Designing a nanobody against a secreted protein from Puccinia

The target is a secreted protein from Puccinia, a genus of rust fungi, and the sequence used here may be only one domain of it.

Target sequence: MQFLGISKGSLVVSMYLIVACTANTPYFECSTYPYCVTKDISVSPMKYNFLWATPTLATDTWTCNGALLHACCVHPTGFLNARKHKRPLILDSNQFYNTFQCTEV

The binder is a nanobody (VHH) of 120 residues, with three variable loops called CDR1, CDR2 and CDR3.

Starting nanobody: QVQLQESGGGLVQPGGSLRLSCTASESNVRIFAAGWYRQISGKERELVARIFIRLGSADYSDSVKGRFTITRDNTKNTVYLQMNSLKRGDTAVYYCNAFVIQNRLLEEIWGQGTQVTVSS

Co-folded model of the target and the binder:
């Protein structure tokens, strides 16, 4: 059964994925403004809930805790200021992609 | 708590020059990105210039390209904005903005603003 859609590497990948799920979160690169986000696809246009990204020791490399999505924005969204004042930041798709020029990475 | 010290504003005639400076208050922070925004009376705050420290690249608004230069002093947690060929339309309050890494957290900090007035 090709549930994963990959060939002989499936067993080795599964072993590494098990370790990764228990030990580490994935890293992402962003040379501009990094954020972690969740996506609410239950509404249209969909909305992005913003969370902070954690810097790593590597240049321009960040992590998110858990299953958060990785965002890299050309412009600062104001999230870090909103977080400082204990307010959420939620953007719709137009704000995410067009106003702040964010991409999922 | 990290704060930004701004200086260098003032009154200058058209065609003149000023140099703004912005210094982080603590030496144990790493500036990731820094820039200058301005608020012209009656308008929203707009980007003037920014620099991503590790890339060394700088971005400028179209209205200041070729006249303003943003730089960093590697020895002093300080960012400068050299403003040449100033025009009356450059009159504004100028705010320093920095994204800093401290204690493994990314934070955004604003300066309190410095007035630049271009008038004859």
């Amino acid at each position: 059964m090709q549930f994963l859609g990959i060939s002989k590497g499936s067993l080795v990948v599964s072993m590494y994925l098990i370790v990764a799920c228990t030990a580490n979160t994935p890293y992402f690169e962003c040379s501009t403004y990094p954020y972690c986000v969740t996506k609410d696809i239950s509404v249209s246009p969909m909305k992005y809930n913003f969370l902070w990204a954690t810097p790593t020791l590597a240049t321009d490399t960040w992590t998110c805790n858990g299953a958060l999505l990785h965002a890299c924005c050309v412009h600062p969204t104001g999230f870090l200021n909103a977080r400082k004042h204990k307010r959420p930041l939620i953007l719709d798709s137009n704000q995410f992609y067009n106003t702040f020029q964010c991409t999922e990475v | 708590q990290v704060q930004l010290q701004e200086s260098g504003g003032g009154l200058v005639q058209p065609g003149g020059s000023l140099r703004l400076s912005c210094t982080a208050s603590e030496s144990n922070v790493r500036i990731f990105a820094a820039g200058w925004y301005r608020q012209i009376s009656g308008k929203e705050r707009e980007l003037v210039a920014r620099i991503f420290i590790r890339l060394g690249s700088a971005d400028y608004s179209d209205s200041v390209k070729g006249r303003f230069t943003i730089t960093r002093d590697n020895t002093k947690n300080t960012v400068y904005l050299q403003m040449n060929s100033l025009k009356r339309g450059d009159t504004a309050v100028y705010y320093c903005n920095a994204f800093v890494i401290q204690n493994r957290l990314l934070e955004e900090i604003w300066g309190q603003g410095t007035q630049v007035t271009v008038s004859s």

Residues are numbered sequentially along each chain, not by an antibody scheme. All structures here are modelled, and each effect comes from comparing predicted interfaces, not from measurement.

The site on the target combines strands, loops and helix. The strands supply Y33, P34, Y35 and W62, a cluster of ring-shaped side chains. Around them lie the loop stretches C30 to T32, A53 to T56, T59 to D60, and V74 to P76 with G78. L80, N81 and K84 are helical. In the starting model, the nanobody meets this surface with F32 from CDR1, with R50, F52, R54 and L55 from CDR2, and with F99, I101, L106 and E108 from CDR3. Each design is made from the current lead and compared with it, beginning with the starting nanobody.

Design 1. The mutation F52K puts a lysine in CDR2, where the nanobody's phenylalanine rests against target T32 and Y33. Predicted binding is greatly reduced. The complex can no longer be modelled with confidence, so there are no new contacts to interpret. A flat, nonpolar ring is a natural partner for a tyrosine, and a flexible chain ending in a positive charge is probably a poor substitute. The lead keeps F52.

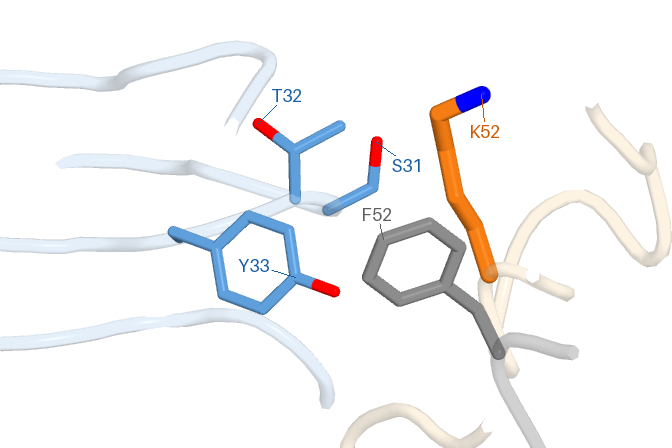
F52K near target S31, T32 and Y33, with the old side chain gray, the new one orange and the target's residues blue, as in all the close-ups. Here and below, any dashes link polar atoms that lie close in one sampled model; the description keeps to bonds found in a majority of the models.

Design 2. R54E reverses the charge of a CDR2 residue that lies against target T59. The change is computed to be strongly unfavorable, and it yields no reliable binding pose. The next residue along the target is the acidic D60, so a plausible explanation is that the glutamate brings one negative charge close to another. The mutation is dropped.

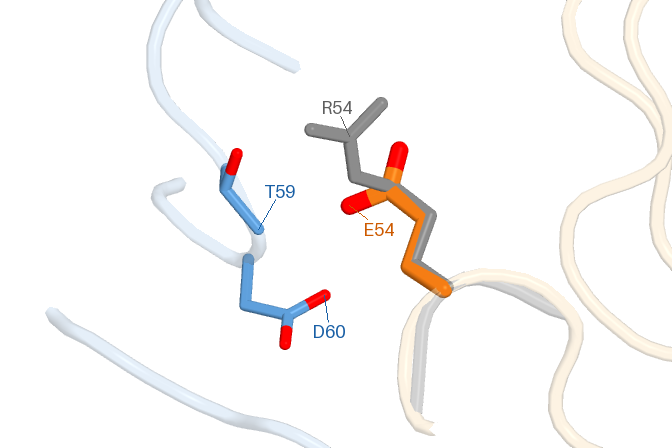
R54E, laid onto the earlier design's pose, with target T59 and D60.

Design 3. Nanobody R50, also in CDR2, makes a hydrogen bond to the backbone of target V74, and R50L replaces it with leucine. This variant is predicted to bind far more weakly, and its placement on the target becomes uncertain. Arginine has the length to reach a backbone carbonyl and the donor groups to bond with it, while leucine has neither. Losing that bond is the likely cost, and R50 stays.

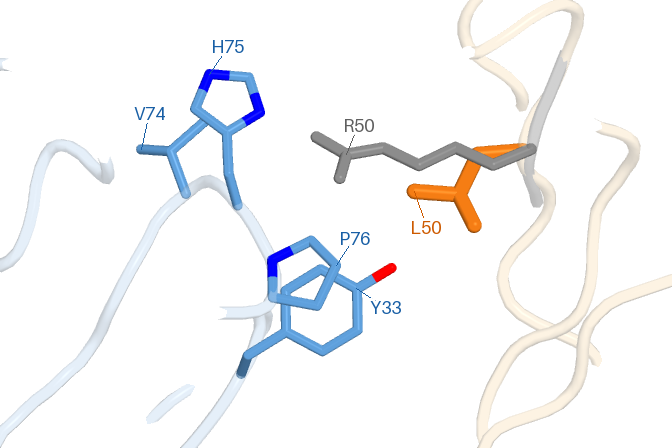
R50L, laid onto the earlier design's pose, with target Y33, V74, H75 and P76.

Design 4. E108W introduces tryptophan at a CDR3 position where glutamate leans on L80 of the target's helix. The predicted effect is strongly negative, with no trustworthy pose to examine. A large hydrophobic ring might seem a good match for leucine, but it needs room, and there may be too little beside the helix. The glutamate's charge could also matter. The lead retains E108.

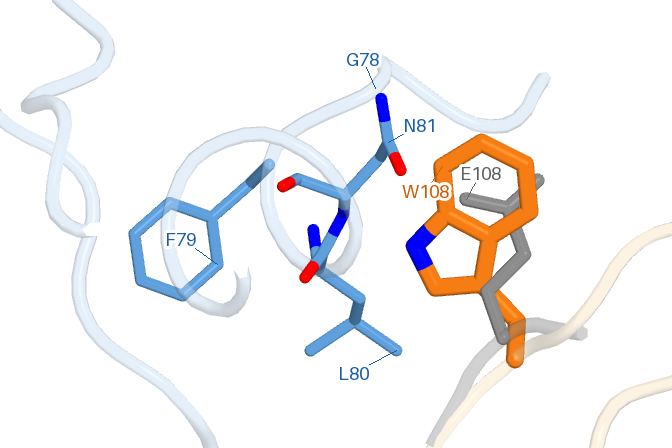
E108W, laid onto the earlier design's pose, with target G78, F79, L80 and N81.

Design 5. In CDR3, I101 packs against target P55 and W62, and I101M exchanges it for methionine. The mutation is predicted to be very harmful, and the nanobody no longer settles convincingly on the target. Both residues are hydrophobic and similar in volume, which points to shape as the cause. Isoleucine branches right next to the backbone, whereas methionine is longer and more flexible, and may fit badly against these rigid rings. I101 is kept.

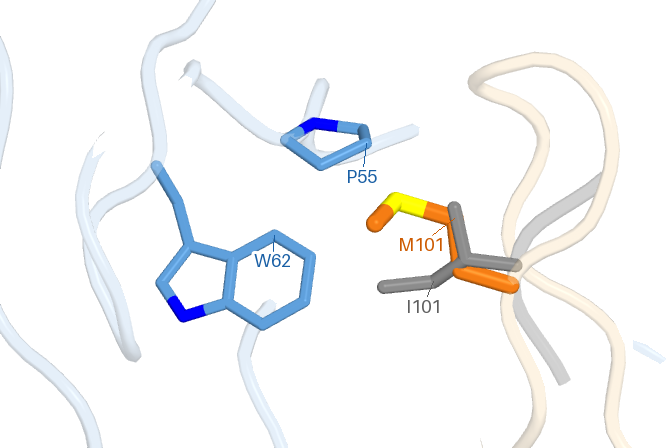
I101M with target P55 and W62.

Design 6. F52A trims the CDR2 phenylalanine that contacts target T32 and Y33 down to a methyl group. Predicted binding is sharply reduced, and the pose is unreliable. Alanine brings no charge, so the lysine's charge need not be the whole explanation for design 1. The simplest reading of both results is that the interface depends on the packing surface of the ring. The lead is unchanged.

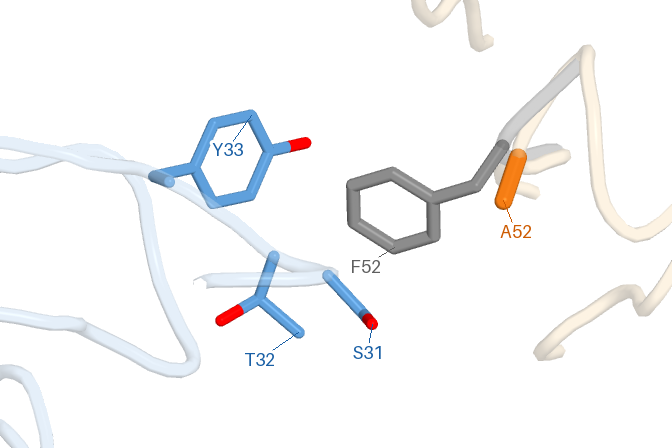
F52A, laid onto the earlier design's pose, with target S31, T32 and Y33.

Design 7. A33F enlarges a CDR1 alanine that only grazes target Y33. This is computed to be highly unfavorable, and no dependable arrangement of the complex emerges. A marginal contact does not necessarily mean there is a cavity to fill. Target Y33 already has nanobody F52 and F99 against it, and another ring probably crowds them. The alanine remains.

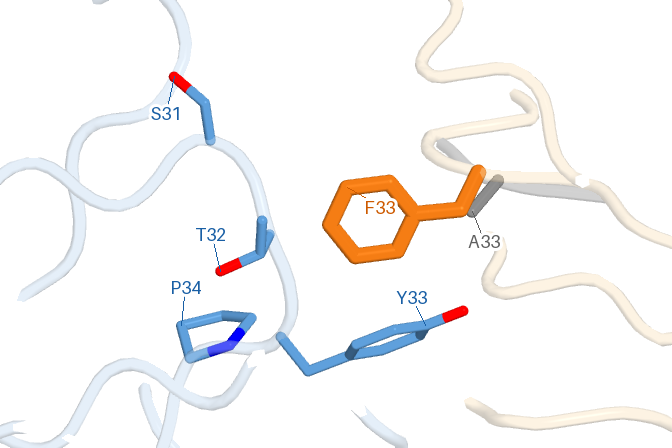
A33F with target S31, T32, Y33 and P34.

Design 8. R54I places a branched hydrophobic residue at the CDR2 position where arginine touches target T59. Predicted binding is essentially unchanged. The isoleucine still lies against T59 and now touches target D60 as well. Read alongside design 2, this suggests that the position does not need a positive charge, although it tolerates a negative one poorly. With no clear gain, the lead keeps R54.

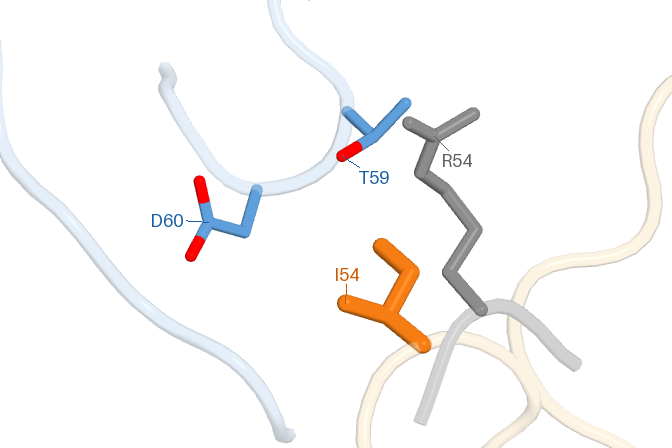
R54I with target T59 and D60.

Design 9. F32H swaps one aromatic ring for another in CDR1, where the phenylalanine sits against target T32 and W62. The variant is predicted to bind much more tightly. The histidine preserves the packing against W62 and forms a hydrogen bond to the backbone of target T32. Next door, nanobody A33 now rests properly on target Y33. Histidine probably suits this spot because it offers the tryptophan a flat face while its ring nitrogens can pair with a backbone group, which phenylalanine cannot do. Its smaller size may also let the loop sit closer. This design becomes the current lead.

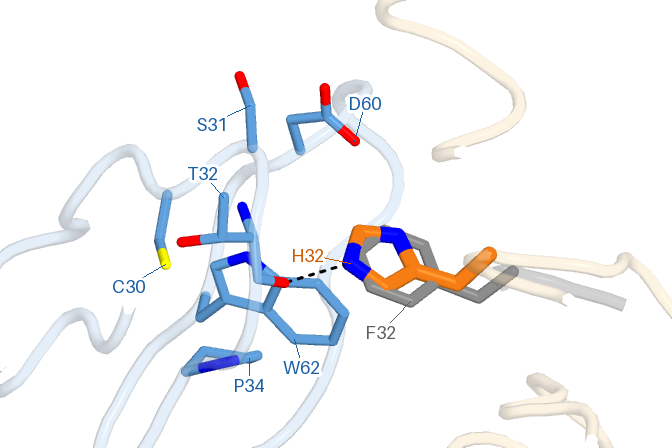
F32H with target C30, S31, T32, P34, D60 and W62.

Design 10. F52K is now made in the lead carrying H32, where nanobody F52 still contacts target T32 and Y33. The predicted effect is strongly negative. This time the contacts can be read: the lysine touches T32 but has lost Y33, while nanobody H32 picks up a contact with target S31. That addition evidently does not compensate, which supports the idea that packing against the tyrosine is the main job of position 52. The mutation is discarded.

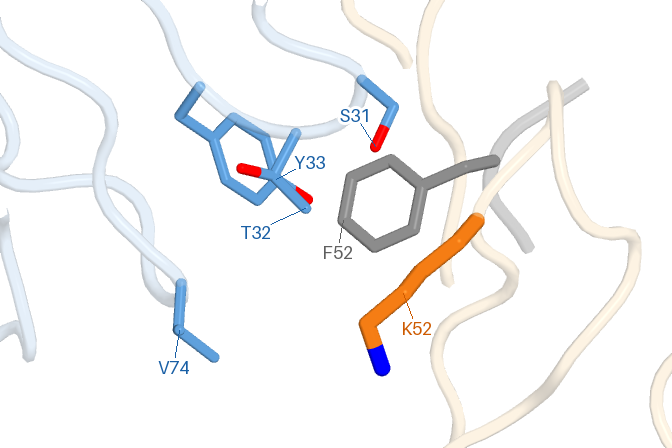
F52K with target S31, T32, Y33 and V74.

Design 11. R104L removes a positive charge from CDR3, at a residue that just brushes target T54 and P55. It is predicted to be harmless, though it brings no clear benefit. The leucine makes the same faint contacts. A side chain at the rim of an interface often remains mostly in water, which would explain why such different residues fare alike. R104 stays in the lead.

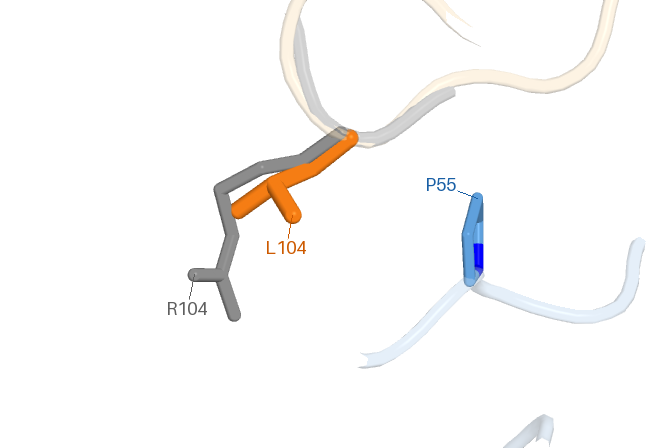
R104L with target P55.

Design 12. L55P puts proline into CDR2 in place of a leucine that packs against target S31. Predicted binding is improved, plainly though less than with F32H. The proline makes no persistent contact with the target, and neighboring nanobody R54 loses its contact with target T59, so these contact changes do not explain the gain. Proline restricts the backbone and may favor a loop shape that suits the site, but that is conjecture. The design, now F32H/L55P, becomes the current lead.

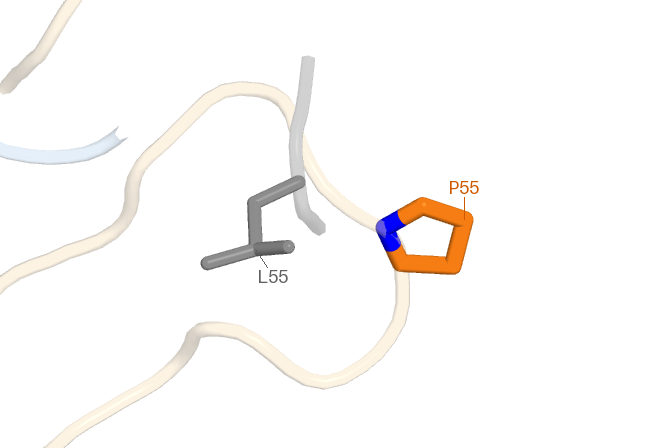
L55P, with the old binder laid onto the new pose and no target residue close enough to be drawn.

Design 13. R104L is tested in the F32H/L55P lead, where the CDR3 arginine still has only glancing contact with target T54 and P55. The predicted effect is neutral. Leucine again stays at the fringe of those residues. Agreement between the two backgrounds strengthens the inference that this arginine contributes little, and the mutation is not carried forward.

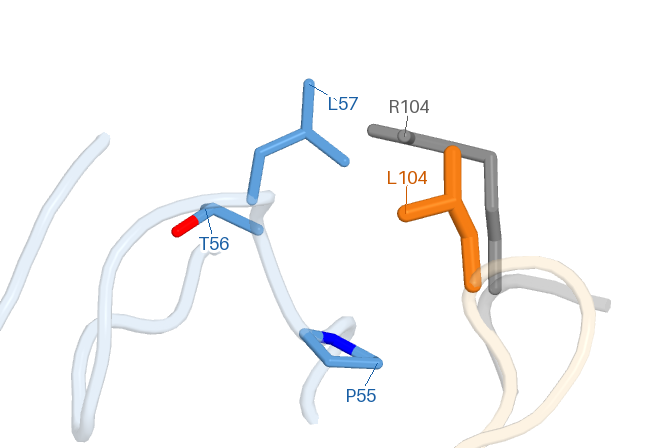
R104L with target P55, T56 and L57.

Design 14. L105I moves the branch point of a CDR3 side chain that lightly touches target P55. Predicted binding stays about the same. The isoleucine is just as loosely associated with P55, probably because too little of this side chain meets the target for its exact shape to matter. The lead keeps L105.

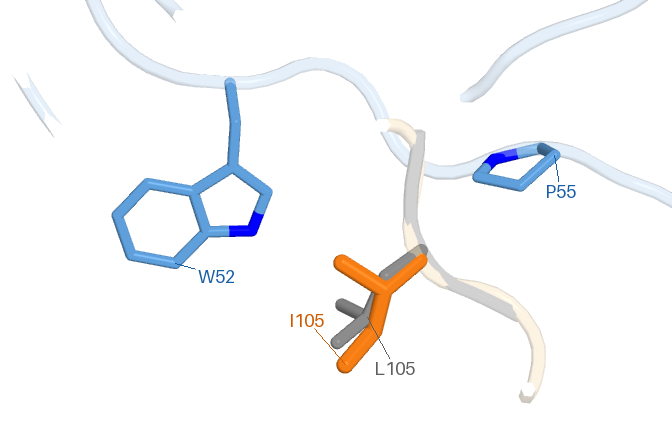
L105I with target W52 and P55.

Design 15. F99E substitutes glutamate for the CDR3 phenylalanine that packs against target Y33, P76 and L80. This design is predicted to bind much more weakly. The glutamate still reaches Y33 and L80 but loses P76, and nanobody A33 no longer packs against target Y33. A new hydrogen bond from nanobody R30 to the backbone of target T56 does not make up the difference. The ring seems to fill a largely nonpolar patch, where a carboxylate would cover less surface and pay a price for leaving water. F99 is retained.

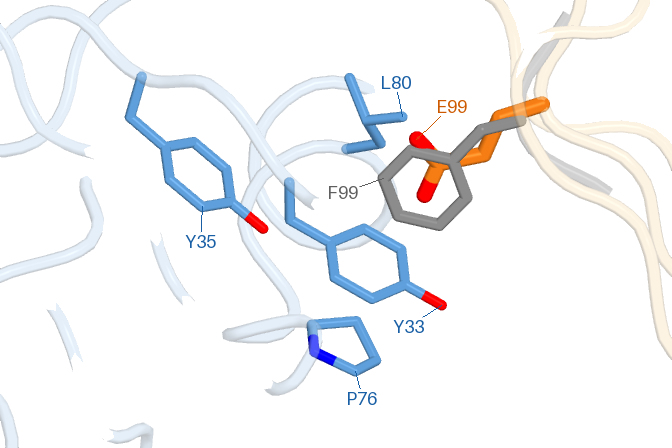
F99E with target Y33, Y35, P76 and L80.

Design 16. I101V shortens by one carbon the CDR3 isoleucine that lies against target P55 and W62. The mutation is predicted to be harmless, with no real gain. Valine maintains both contacts. Like isoleucine, and unlike the methionine tried in the starting nanobody, it branches next to the backbone, so compact, branched shape appears to matter more here than exact size. The lead keeps I101.

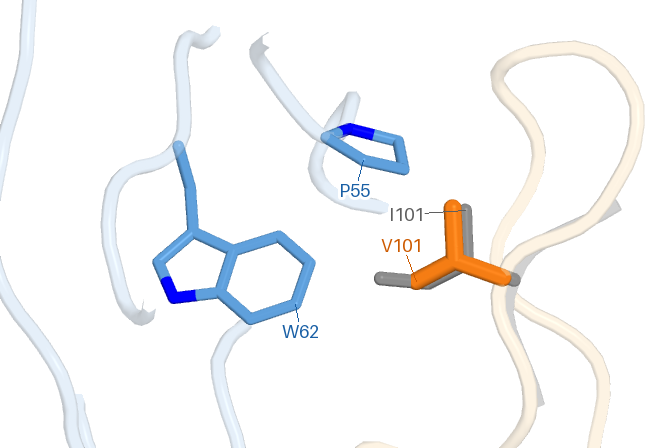
I101V with target P55 and W62.

The best design overall is design 12, F32H/L55P, which is predicted to bind much more tightly than the starting nanobody.

Final nanobody: QVQLQESGGGLVQPGGSLRLSCTASESNVRIHAAGWYRQISGKERELVARIFIRPGSADYSDSVKGRFTITRDNTKNTVYLQMNSLKRGDTAVYYCNAFVIQNRLLEEIWGQGTQVTVSS

Its interface is modelled with confidence. Besides the contacts made by H32 and A33, it preserves those of nanobody R50, F52, F99, I101 and L106. Nanobody I53 now packs against target T59, and nanobody E108, still against target L80, makes a hydrogen bond from its own backbone to target K84.

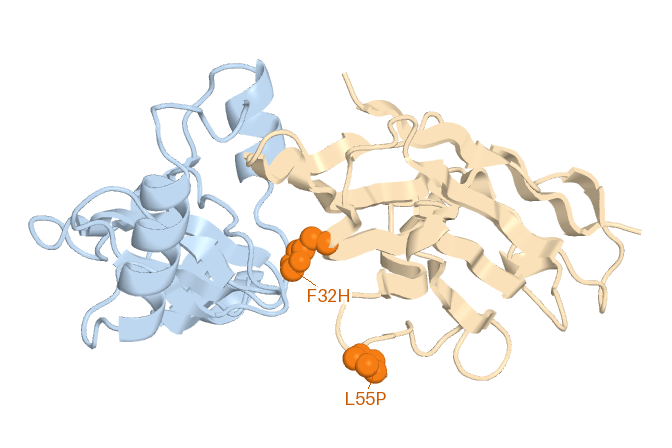
The whole final complex, with the target pale blue, the nanobody pale orange and the side chains that differ from the start shown as orange spheres.

For this target, the predictions favor a close fit around Y33 and W62, supported by hydrogen bonds to the target's backbone. On the nanobody, they favor aromatic rings at 52 and 99 to cover target Y33 and the nearby P76 and L80, with a small residue at 33. Position 101 does best with a compact branched side chain, isoleucine or valine, against target P55 and W62. Histidine at 32 combines ring packing with a bond to the backbone of target T32, and arginine at 50 reaches the backbone of target V74. Proline is favored at 55, for reasons that remain unclear. Nanobody L106 touches target P34, W62 and L80, but it was never varied, so its preferences are unknown.

The predictions argue against replacing the rings at nanobody positions 52 and 99 with charged residues, shrinking 52 to alanine, or putting leucine at 50. They also disfavor a bulky aromatic at 33 or 108, methionine at 101, and an acidic residue at 54 near target D60. Isoleucine at 54 or 105 and leucine at 104 are tolerated, but offer no clear gain in predicted binding.